# Reading a minibinder's interface with FlgN, side chain by side chain

Near the end of a helix in FlgN, a bacterial flagellar biosynthesis protein, sits a phenylalanine that both helices of a 91-residue minibinder reach. From that ring, the modelled site runs along a strip of hydrophobic side chains to a patch rich in charged and polar groups.

The FlgN target sequence: MRSEEALINLLQEQISSYTILQSLLQKERASLIDMDAPKVEEISKEKDTVVMRLRLLEEERQRLTREIGHSNGTDVQITLKELARCTGISLFLSLRTQLISLLKTVDQMNKFNAILMERSINYITTTNNFFNLFVGEQLPQSTGVLLSKES

The starting binder sequence: MTAEEVIKKIIFEFFEKDEKINKRLEKKTKEKIKEYKKKGKPSPKDTVLFPLLLALDLAKAIAEILAIFAEAIAKIVKVAIKDAKGLPVDE

This is the structural model for those sequences.
């Protein structure tokens, strides 16, 4: 059936795109450790493109699984486990396993990178505080209105 | 203008840019939260991708702030060198 073949191709494209995202997260980790601002920005642009593609692929996957589910007499999306049982195509189980593993890895890498971003924020906050001390120590109190927003 | 006054001007310009970047981040974050709330029940992939989308905005903001900080430091160093040489600092 053409919907099942389209779903297989789409799942393989998701795996490819999540694999690219994993590579970008690794590069982002290195860039955050080095505080390499140009590299962080370059990687962020590449991640944005890949994440946008993944969102479109997920929307199409949901459409296809609803279409296949509807053909089998249900309003709900058919699961890959159910689809493998119904069709005898064990490839759906293999693709499911790969996607679950990639999602878990991507989630963990993003959480680690978020911790590194917190370190970068602390560095920026420390720098801002240093600038505030320099300017605040040398300005009359009446002219510090713009600098009095935060401490 | 004294070197100190020029340096304060550079720091004020940095704070202005820093504030604009933070406000843009806040706006983008609010927009993405609204978009996420419009979805019905999120899929497992959505629960992974949404934090990634927010992290994207944060990473870009961090990169921008690091860049304007480096620019401000470079300008301050140039002023300090001119002042040490007895050159005009506001040119």
């Amino acid at each position: 059936m053409r919907s099942e073949e389209a779903l297989i191709n789409l799942l393989q494209e998701q795996i490819s795109s999540y694999t690219i995202l994993q590579s970008l997260l690794q590069k982002e980790r290195a860039s955050l450790i080095d505080m390499d601002a140009p590299k962080v920005e370059e990687i962020s642009k590449e991640k944005d493109t890949v994440v946008m593609r993944l969102r479109l692929l997920e929307e199409e996957r949901q459409r296809l699984t609803r279409e296949i589910g509807h053909s089998n007499g249900t309003d709900v999306q058919i699961t890959l486990k159910e689809l493998a049982r119904c069709t005898g195509i064990s490839l759906f189980l293999s693709l499911r396993t790969q996607l679950i593993s990639l999602l878990k890895t991507v989630d963990q890498m993003n959480k680690f990178n978020a911790i590194l971003m917190e370190r970068s924020i602390n560095y920026i906050t420390t720098t801002n505080n240093f600038f505030n001390l320099f300017v605040g120590e040398q300005l009359p109190q009446s002219t510090g209105v713009l600098l009095s927003k935060e401490s | 203008m004294t070197a100190e006054e020029v340096i304060k001007k550079i720091i004020f310009e940095f704070f202005e840019k820093d504030e604009k970047i933070n406000k843009r981040l806040e706006k983008k974050t609010k927009e993405k939260i609204k978009e996420y709330k419009k979805k019905g029940k999120p899929s497992p992939k959505d629960t992974v991708l949404f934090p990634l989308l927010l992290a994207l905005d944060l990473a870009k903001a961090i990169a921008e702030i690091l860049a304007i900080f480096a620019e401000a430091i470079a300008k301050i160093v140039k002023v300090a060198i001119k002042d040490a040489k007895g050159l005009p600092v506001d040119e």

The binder's first helix lies against that phenylalanine, Phe131, and its target neighbours Phe134 and Val135. The second helix spans the site from target Glu58 back to Phe131. Each trial makes one substitution in the parent sequence, meaning the best design up to that point. All structures and outcomes here are computed predictions, untested by experiment.

## Trial 1: F15A

F15A is predicted to be deleterious. Phe15, on the binder's first helix, rests against target Asn128, Phe131 and Asn132, whereas alanine keeps no lasting contact. Nearby, binder Ile7 and Ile11 lose target Phe134. The second helix gains some contacts, but these apparently do not make up for the missing ring.

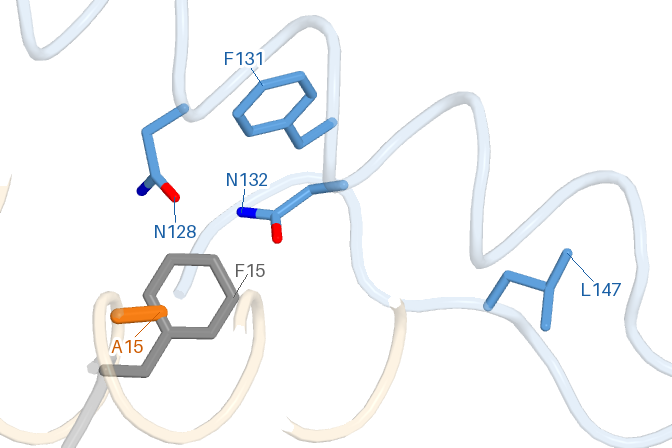
F15A, with the old side chain in gray, the new one in orange, and target residues including Asn128, Phe131 and Asn132 in blue. Dashes in these pictures mark polar contacts in a single prediction; the text goes by what most predictions agree on, which may be fewer bonds.

## Trial 2: V48A

Predicted affinity falls sharply with V48A. Early in the second helix, binder Val48 sits against target Leu103 and Asp107. The alanine variant cannot be placed reliably on FlgN, which suggests that valine's two methyl groups supply important packing.

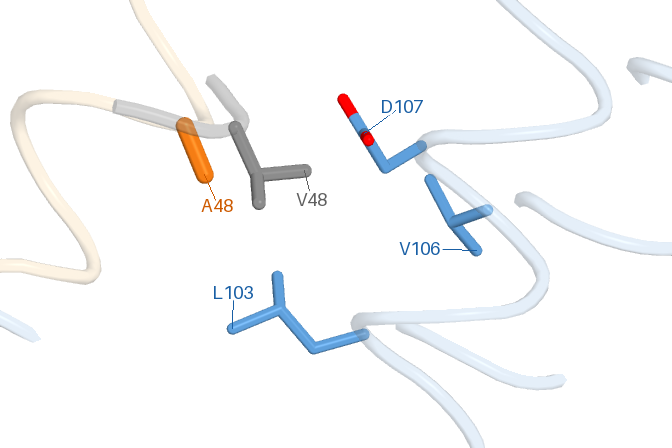
V48A beside target Leu103, Val106 and Asp107.

## Trial 3: F12K

F12K scores far below the parent sequence. Phe12, on the binder's first helix, covers target Val135 and Leu139, and with lysine there, no trustworthy complex emerges. These nonpolar partners probably offer a charged amine nothing in exchange for the water it would shed.

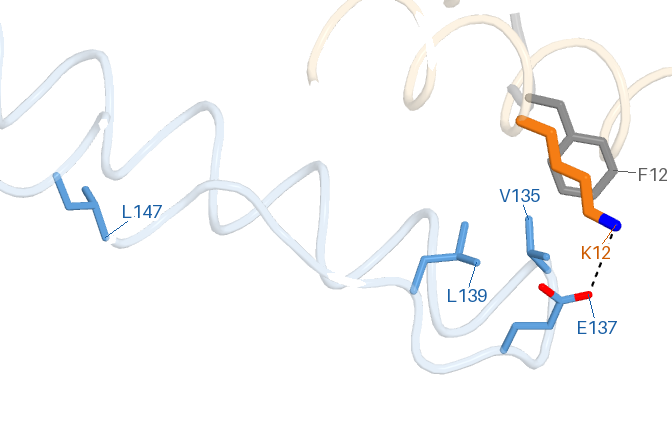
F12K with target Val135, Glu137, Leu139 and Leu147.

## Trial 4: F15Y

With F15Y, predicted affinity falls. Tyrosine adds only a hydroxyl to the binder ring that meets target Asn128, Phe131 and Asn132, yet the binding arrangement becomes uncertain. Taken with F15A, this hints that the position needs bulk but does not readily accept a polar tip.

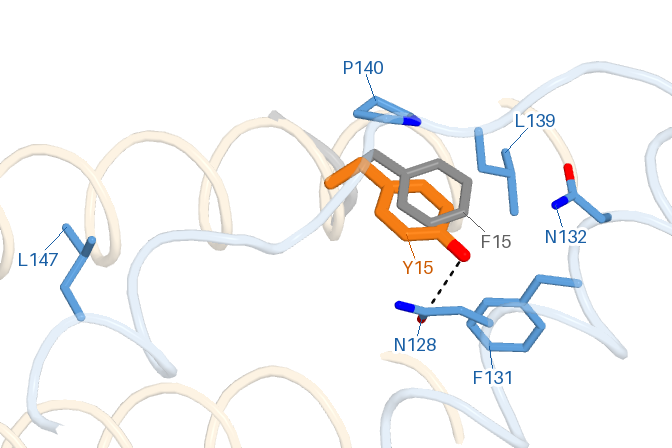
F15Y among target residues including Asn128, Phe131, Asn132 and Leu139.

## Trial 5: S43H

The S43H variant scores below the parent sequence. Binder Ser43, in the loop between the helices, makes a hydrogen bond to target Glu58. Histidine can also donate such a bond, but its larger ring may not fit the same geometry. The variant's placement is too uncertain to check this.

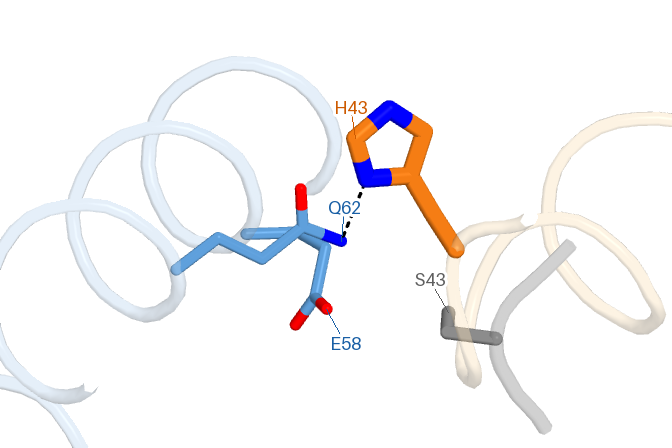
S43H near target Glu58 and Gln62.

## Trial 6: I11Y

I11Y is predicted to be deleterious. From the first helix, binder Ile11 nestles among target Phe131, Phe134 and Val135. Tyrosine yields no dependable model of the complex, perhaps because a long, flat ring fits poorly where a compact, branched side chain sits.

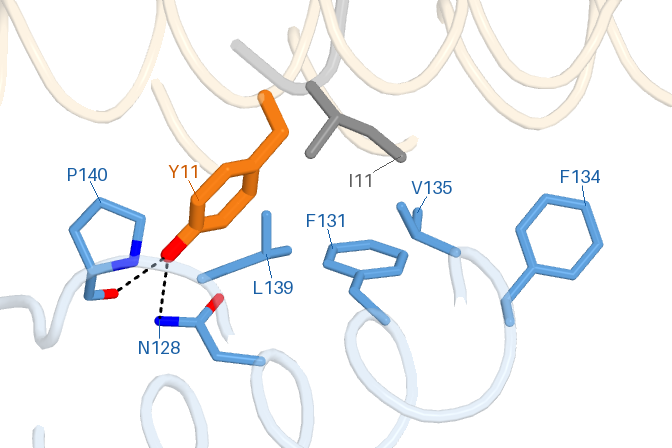
I11Y with target residues including Phe131, Phe134 and Val135.

## Trial 7: A59I

A59I brings a large fall in predicted affinity. Binder Ala59 faces target Met117 from the second helix, and the isoleucine variant has no well-defined position on FlgN. Alanine lets helices approach closely, so extra bulk here plausibly pushes them apart. The starting design remains the parent sequence.

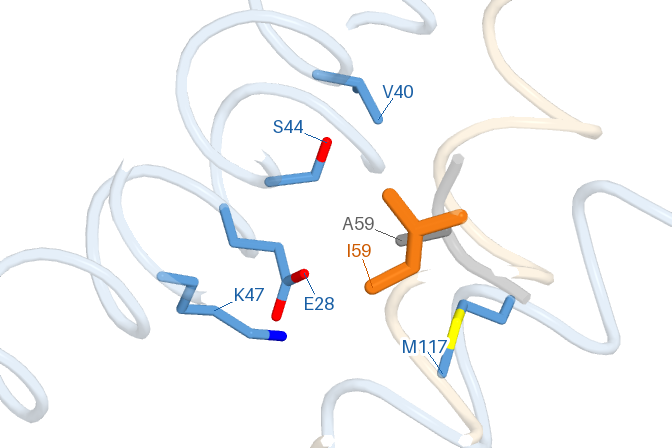
A59I surrounded by target Glu28, Val40, Ser44, Lys47 and Met117.

## Trial 8: F69L

F69L is predicted to be beneficial. On the binder's second helix, leucine touches the same target residues as phenylalanine: Tyr123, Thr127 and Phe131. Elsewhere, binder Glu4 and Lys8 gain contact with target Phe134, while binder Ile62 and Ile73 lose target Ser120 and Phe131, respectively.

A smaller hydrophobic side chain may fit more easily between the target's rings and let the first helix settle closer. F69L is carried forward.

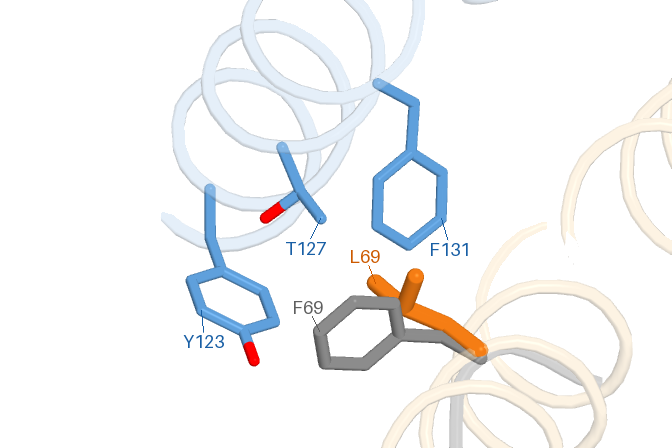
F69L against target Tyr123, Thr127 and Phe131.

## Trial 9: K45Q

Predicted affinity rises sharply with K45Q. At the start of the second helix, binder Lys45 forms a hydrogen bond with target Gln14 and a salt bridge with Glu58, but its positive charge also lies close to the target's Arg61.

Glutamine gives up the salt bridge and removes that like-charge pairing. Its amide, which both donates and accepts hydrogen bonds, links to target Gln14, Tyr18 and Glu58, and the side chain still touches Leu103. Binder Leu49 also gains target Tyr18, and binder Asp46 bonds to target Gln62, though it nears the similarly negative Glu58. A neutral polar group seems well suited to this patch of mixed charge. K45Q joins F69L in the parent sequence.

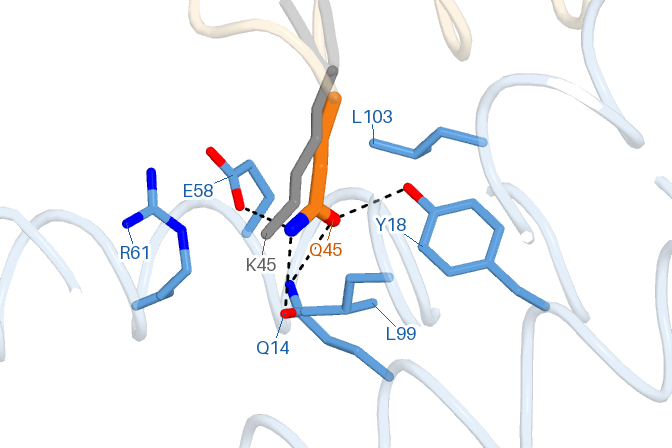
K45Q with target residues including Gln14, Tyr18, Glu58 and Arg61.

## Trial 10: E4V

E4V scores far below the parent sequence. Glu4, near the beginning of the binder's first helix, leans on target Phe134. The valine variant is modelled in a different orientation, with position 4 against target Glu58, Glu59 and Gln62 at the other end of the site. An exposed hydrophobic group might favor this alternative, although the original contact does little to explain so large an effect.

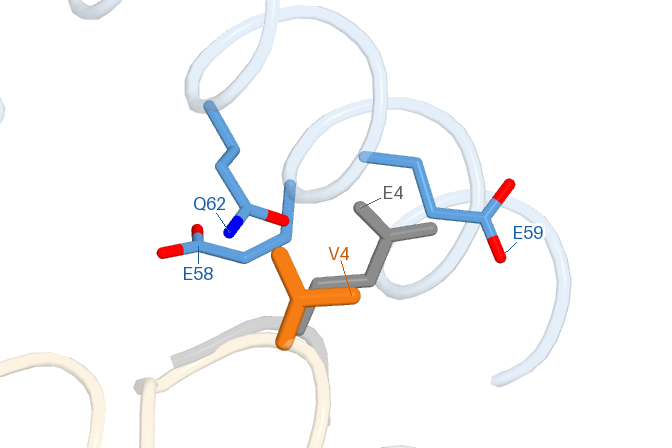
E4V near target Glu58, Glu59 and Gln62, with the old binder laid onto the new pose.

## Trial 11: V48S

V48S is predicted to be strongly deleterious. Serine puts a small polar group where binder Val48 meets target Leu103 and Asp107, and the complex is no longer predicted with confidence. Since alanine fares similarly, lost hydrophobic volume is the likeliest shared cause.

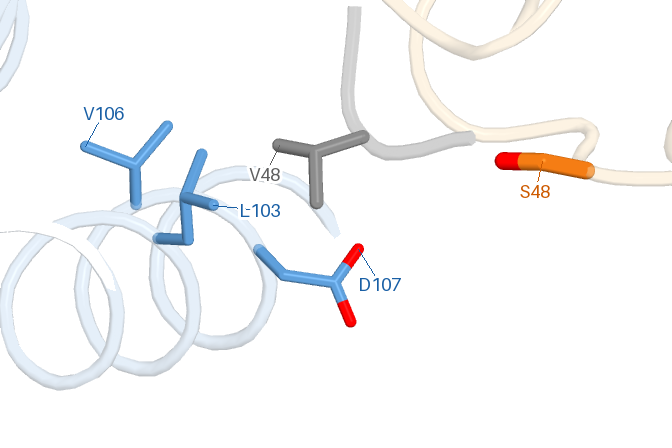
V48S overlaid on the earlier design's pose, beside target Leu103, Val106 and Asp107.

## Trial 12: L49W

With L49W, predicted affinity falls steeply. Leu49, on the binder's second helix, fits among target Tyr18, Leu54 and Arg55. Tryptophan leaves the binder without a convincing placement, possibly because its rigid double ring needs more room than this spot provides.

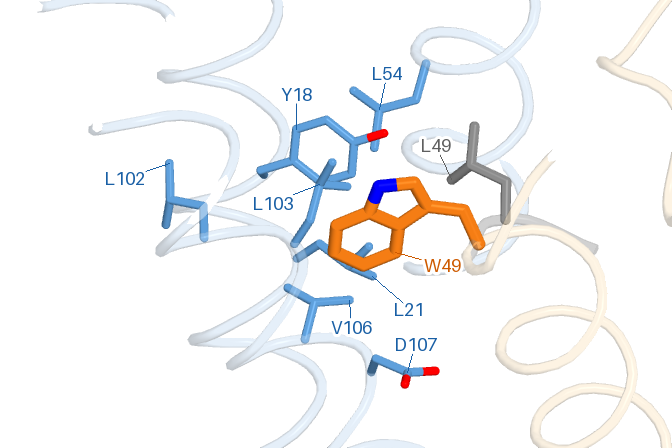
L49W overlaid on the earlier design's pose, with target residues including Tyr18, Leu21 and Leu54.

## Trial 13: I65G

The I65G variant scores far below the parent sequence. Binder Ile65 contacts target Ile124, while glycine holds no stable contact and the binder adopts another orientation. Glycine both removes the hydrophobic side chain and tends to destabilize helices, so weaker packing and a looser second helix could each contribute.

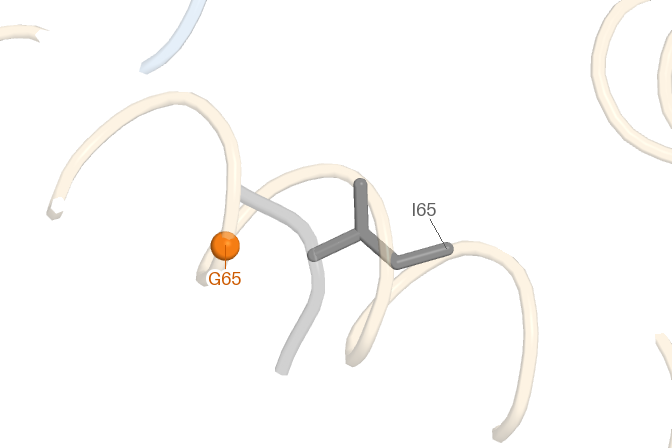
I65G with the old binder laid onto the new pose and no target residue near enough to draw.

## Trial 14: Q45R

Q45R is predicted to be deleterious. Arginine keeps the hydrogen bond to target Gln14 and restores the salt bridge to Glu58, but loses Tyr18 and returns a positive charge to the vicinity of Arg61. Farther away, binder Leu66 loses target Ala37. Both lysine and arginine trail glutamine, suggesting that the salt bridge is worth less here than an uncharged hydrogen-bond network.

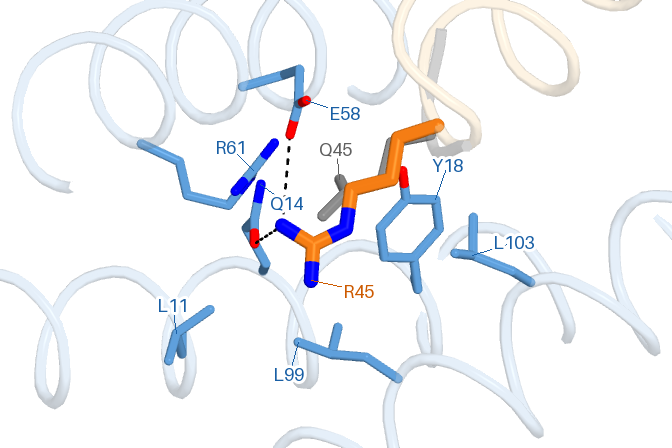
Q45R among target residues including Gln14, Tyr18, Glu58 and Arg61.

## Trial 15: E4N

E4N is predicted to be neutral. Asparagine preserves the contact with target Phe134, although binder Asn22 loses a hydrogen bond to the backbone of target Val145. Set beside E4V, this suggests that polarity matters more than negative charge at position 4. The parent sequence keeps Glu4.

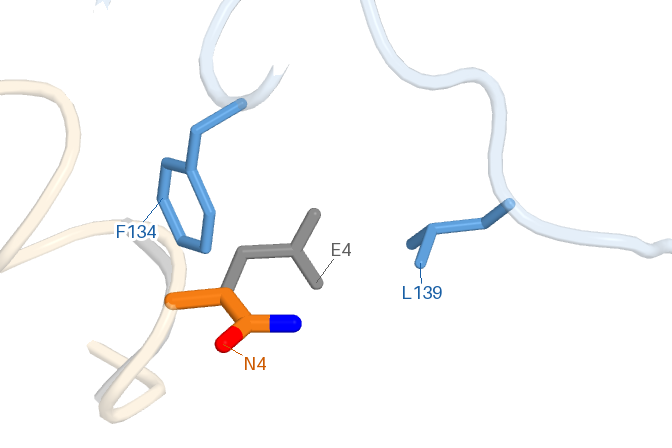
E4N beside target Phe134 and Leu139.

## Trial 16: I11W

Predicted affinity falls a long way with I11W. Where binder Ile11 reaches target Phe131, Phe134 and Val135, tryptophan retains only Phe131. Binder Ile7 and Lys8 also lose target Phe134, and binder Phe12 loses target Val135, despite gains elsewhere. Together with I11Y, this points to a space poorly shaped for large aromatic rings.

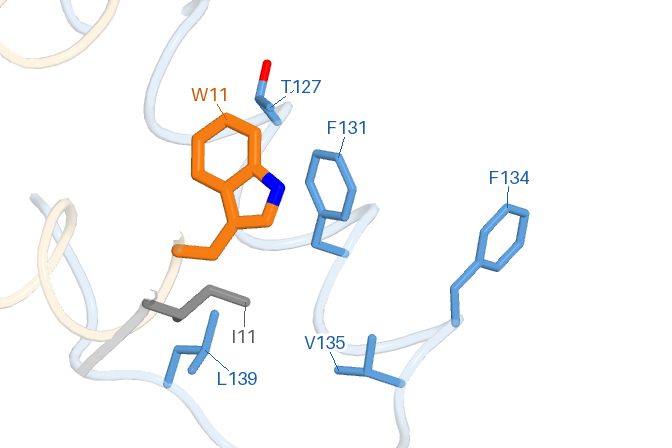
I11W with target residues including Phe131, Phe134 and Val135.

## Trial 17: F14Y

F14Y scores above the parent sequence. On the binder's first helix, the ring still lies against target Asn128 and Phe131, and tyrosine adds a hydrogen bond to Asn128. Binder Phe15 also picks up contact with that asparagine.

The gain plausibly comes from adding a polar bond while preserving the packing. The same substitution is predicted to hurt at position 15, so a hydroxyl's value seems to depend on exactly where it points. F14Y is carried forward.

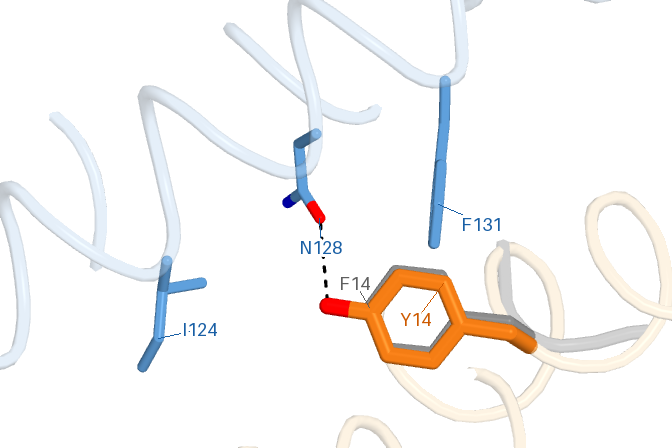
F14Y next to target Ile124, Asn128 and Phe131.

## Trial 18: L53V

L53V leaves predicted affinity about unchanged. Leu53, on the binder's second helix, rests on target Val51 and Arg55, which the shorter valine only grazes. Close packing here appears to contribute little. The parent sequence retains leucine.

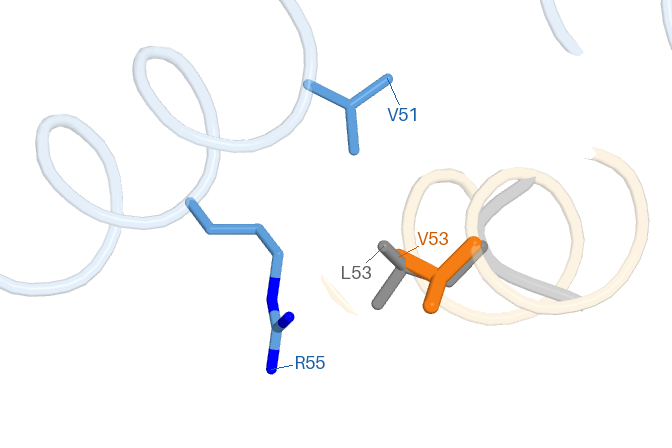
L53V facing target Val51 and Arg55.

## The resulting design: F14Y/K45Q/F69L

The best design overall is F14Y/K45Q/F69L, which scores far above the starting binder and has a confidently predicted interface.

Its sequence: MTAEEVIKKIIFEYFEKDEKINKRLEKKTKEKIKEYKKKGKPSPQDTVLFPLLLALDLAKAIAEILAILAEAIAKIVKVAIKDAKGLPVDE

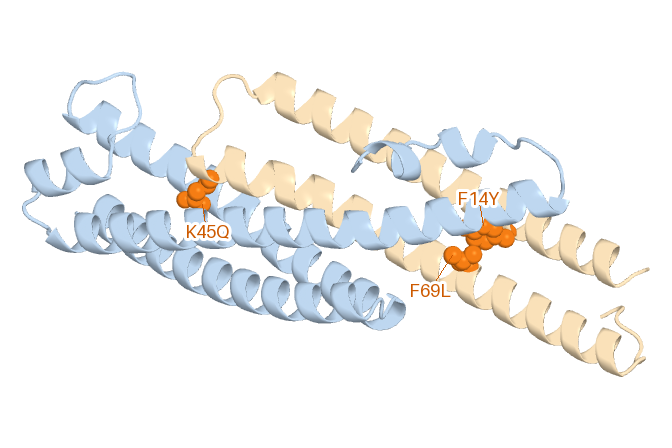
The whole final complex, with FlgN in pale blue, the binder in pale orange and the F14Y/K45Q/F69L side chains as orange spheres.

## What FlgN wants from a binder

Around target Phe131, the predictions favor closely fitted hydrophobic side chains: isoleucine at binder position 11, phenylalanines at 12 and 15, and leucine over phenylalanine at 69. Tyrosine at 14 combines that packing with a hydrogen bond to target Asn128.

Along the binder's second helix, they favor Val48 against target Leu103, Leu49 against target Tyr18 and Leu54, a small Ala59 against target Met117, and Ile65 against target Ile124. Near the target's Glu58 and Arg61, neutral hydrogen-bonding residues do best among those tried, with serine at binder position 43 and especially glutamine at 45. There is some freedom at 53, which accepts valine, and at 4, which accepts asparagine.

The predictions argue against positive charge at binder positions 12 and 45, bulkier side chains at 11, 43, 49 and 59, and smaller ones at 15, 48 and 65. They also disfavor tyrosine at 15 and valine at 4.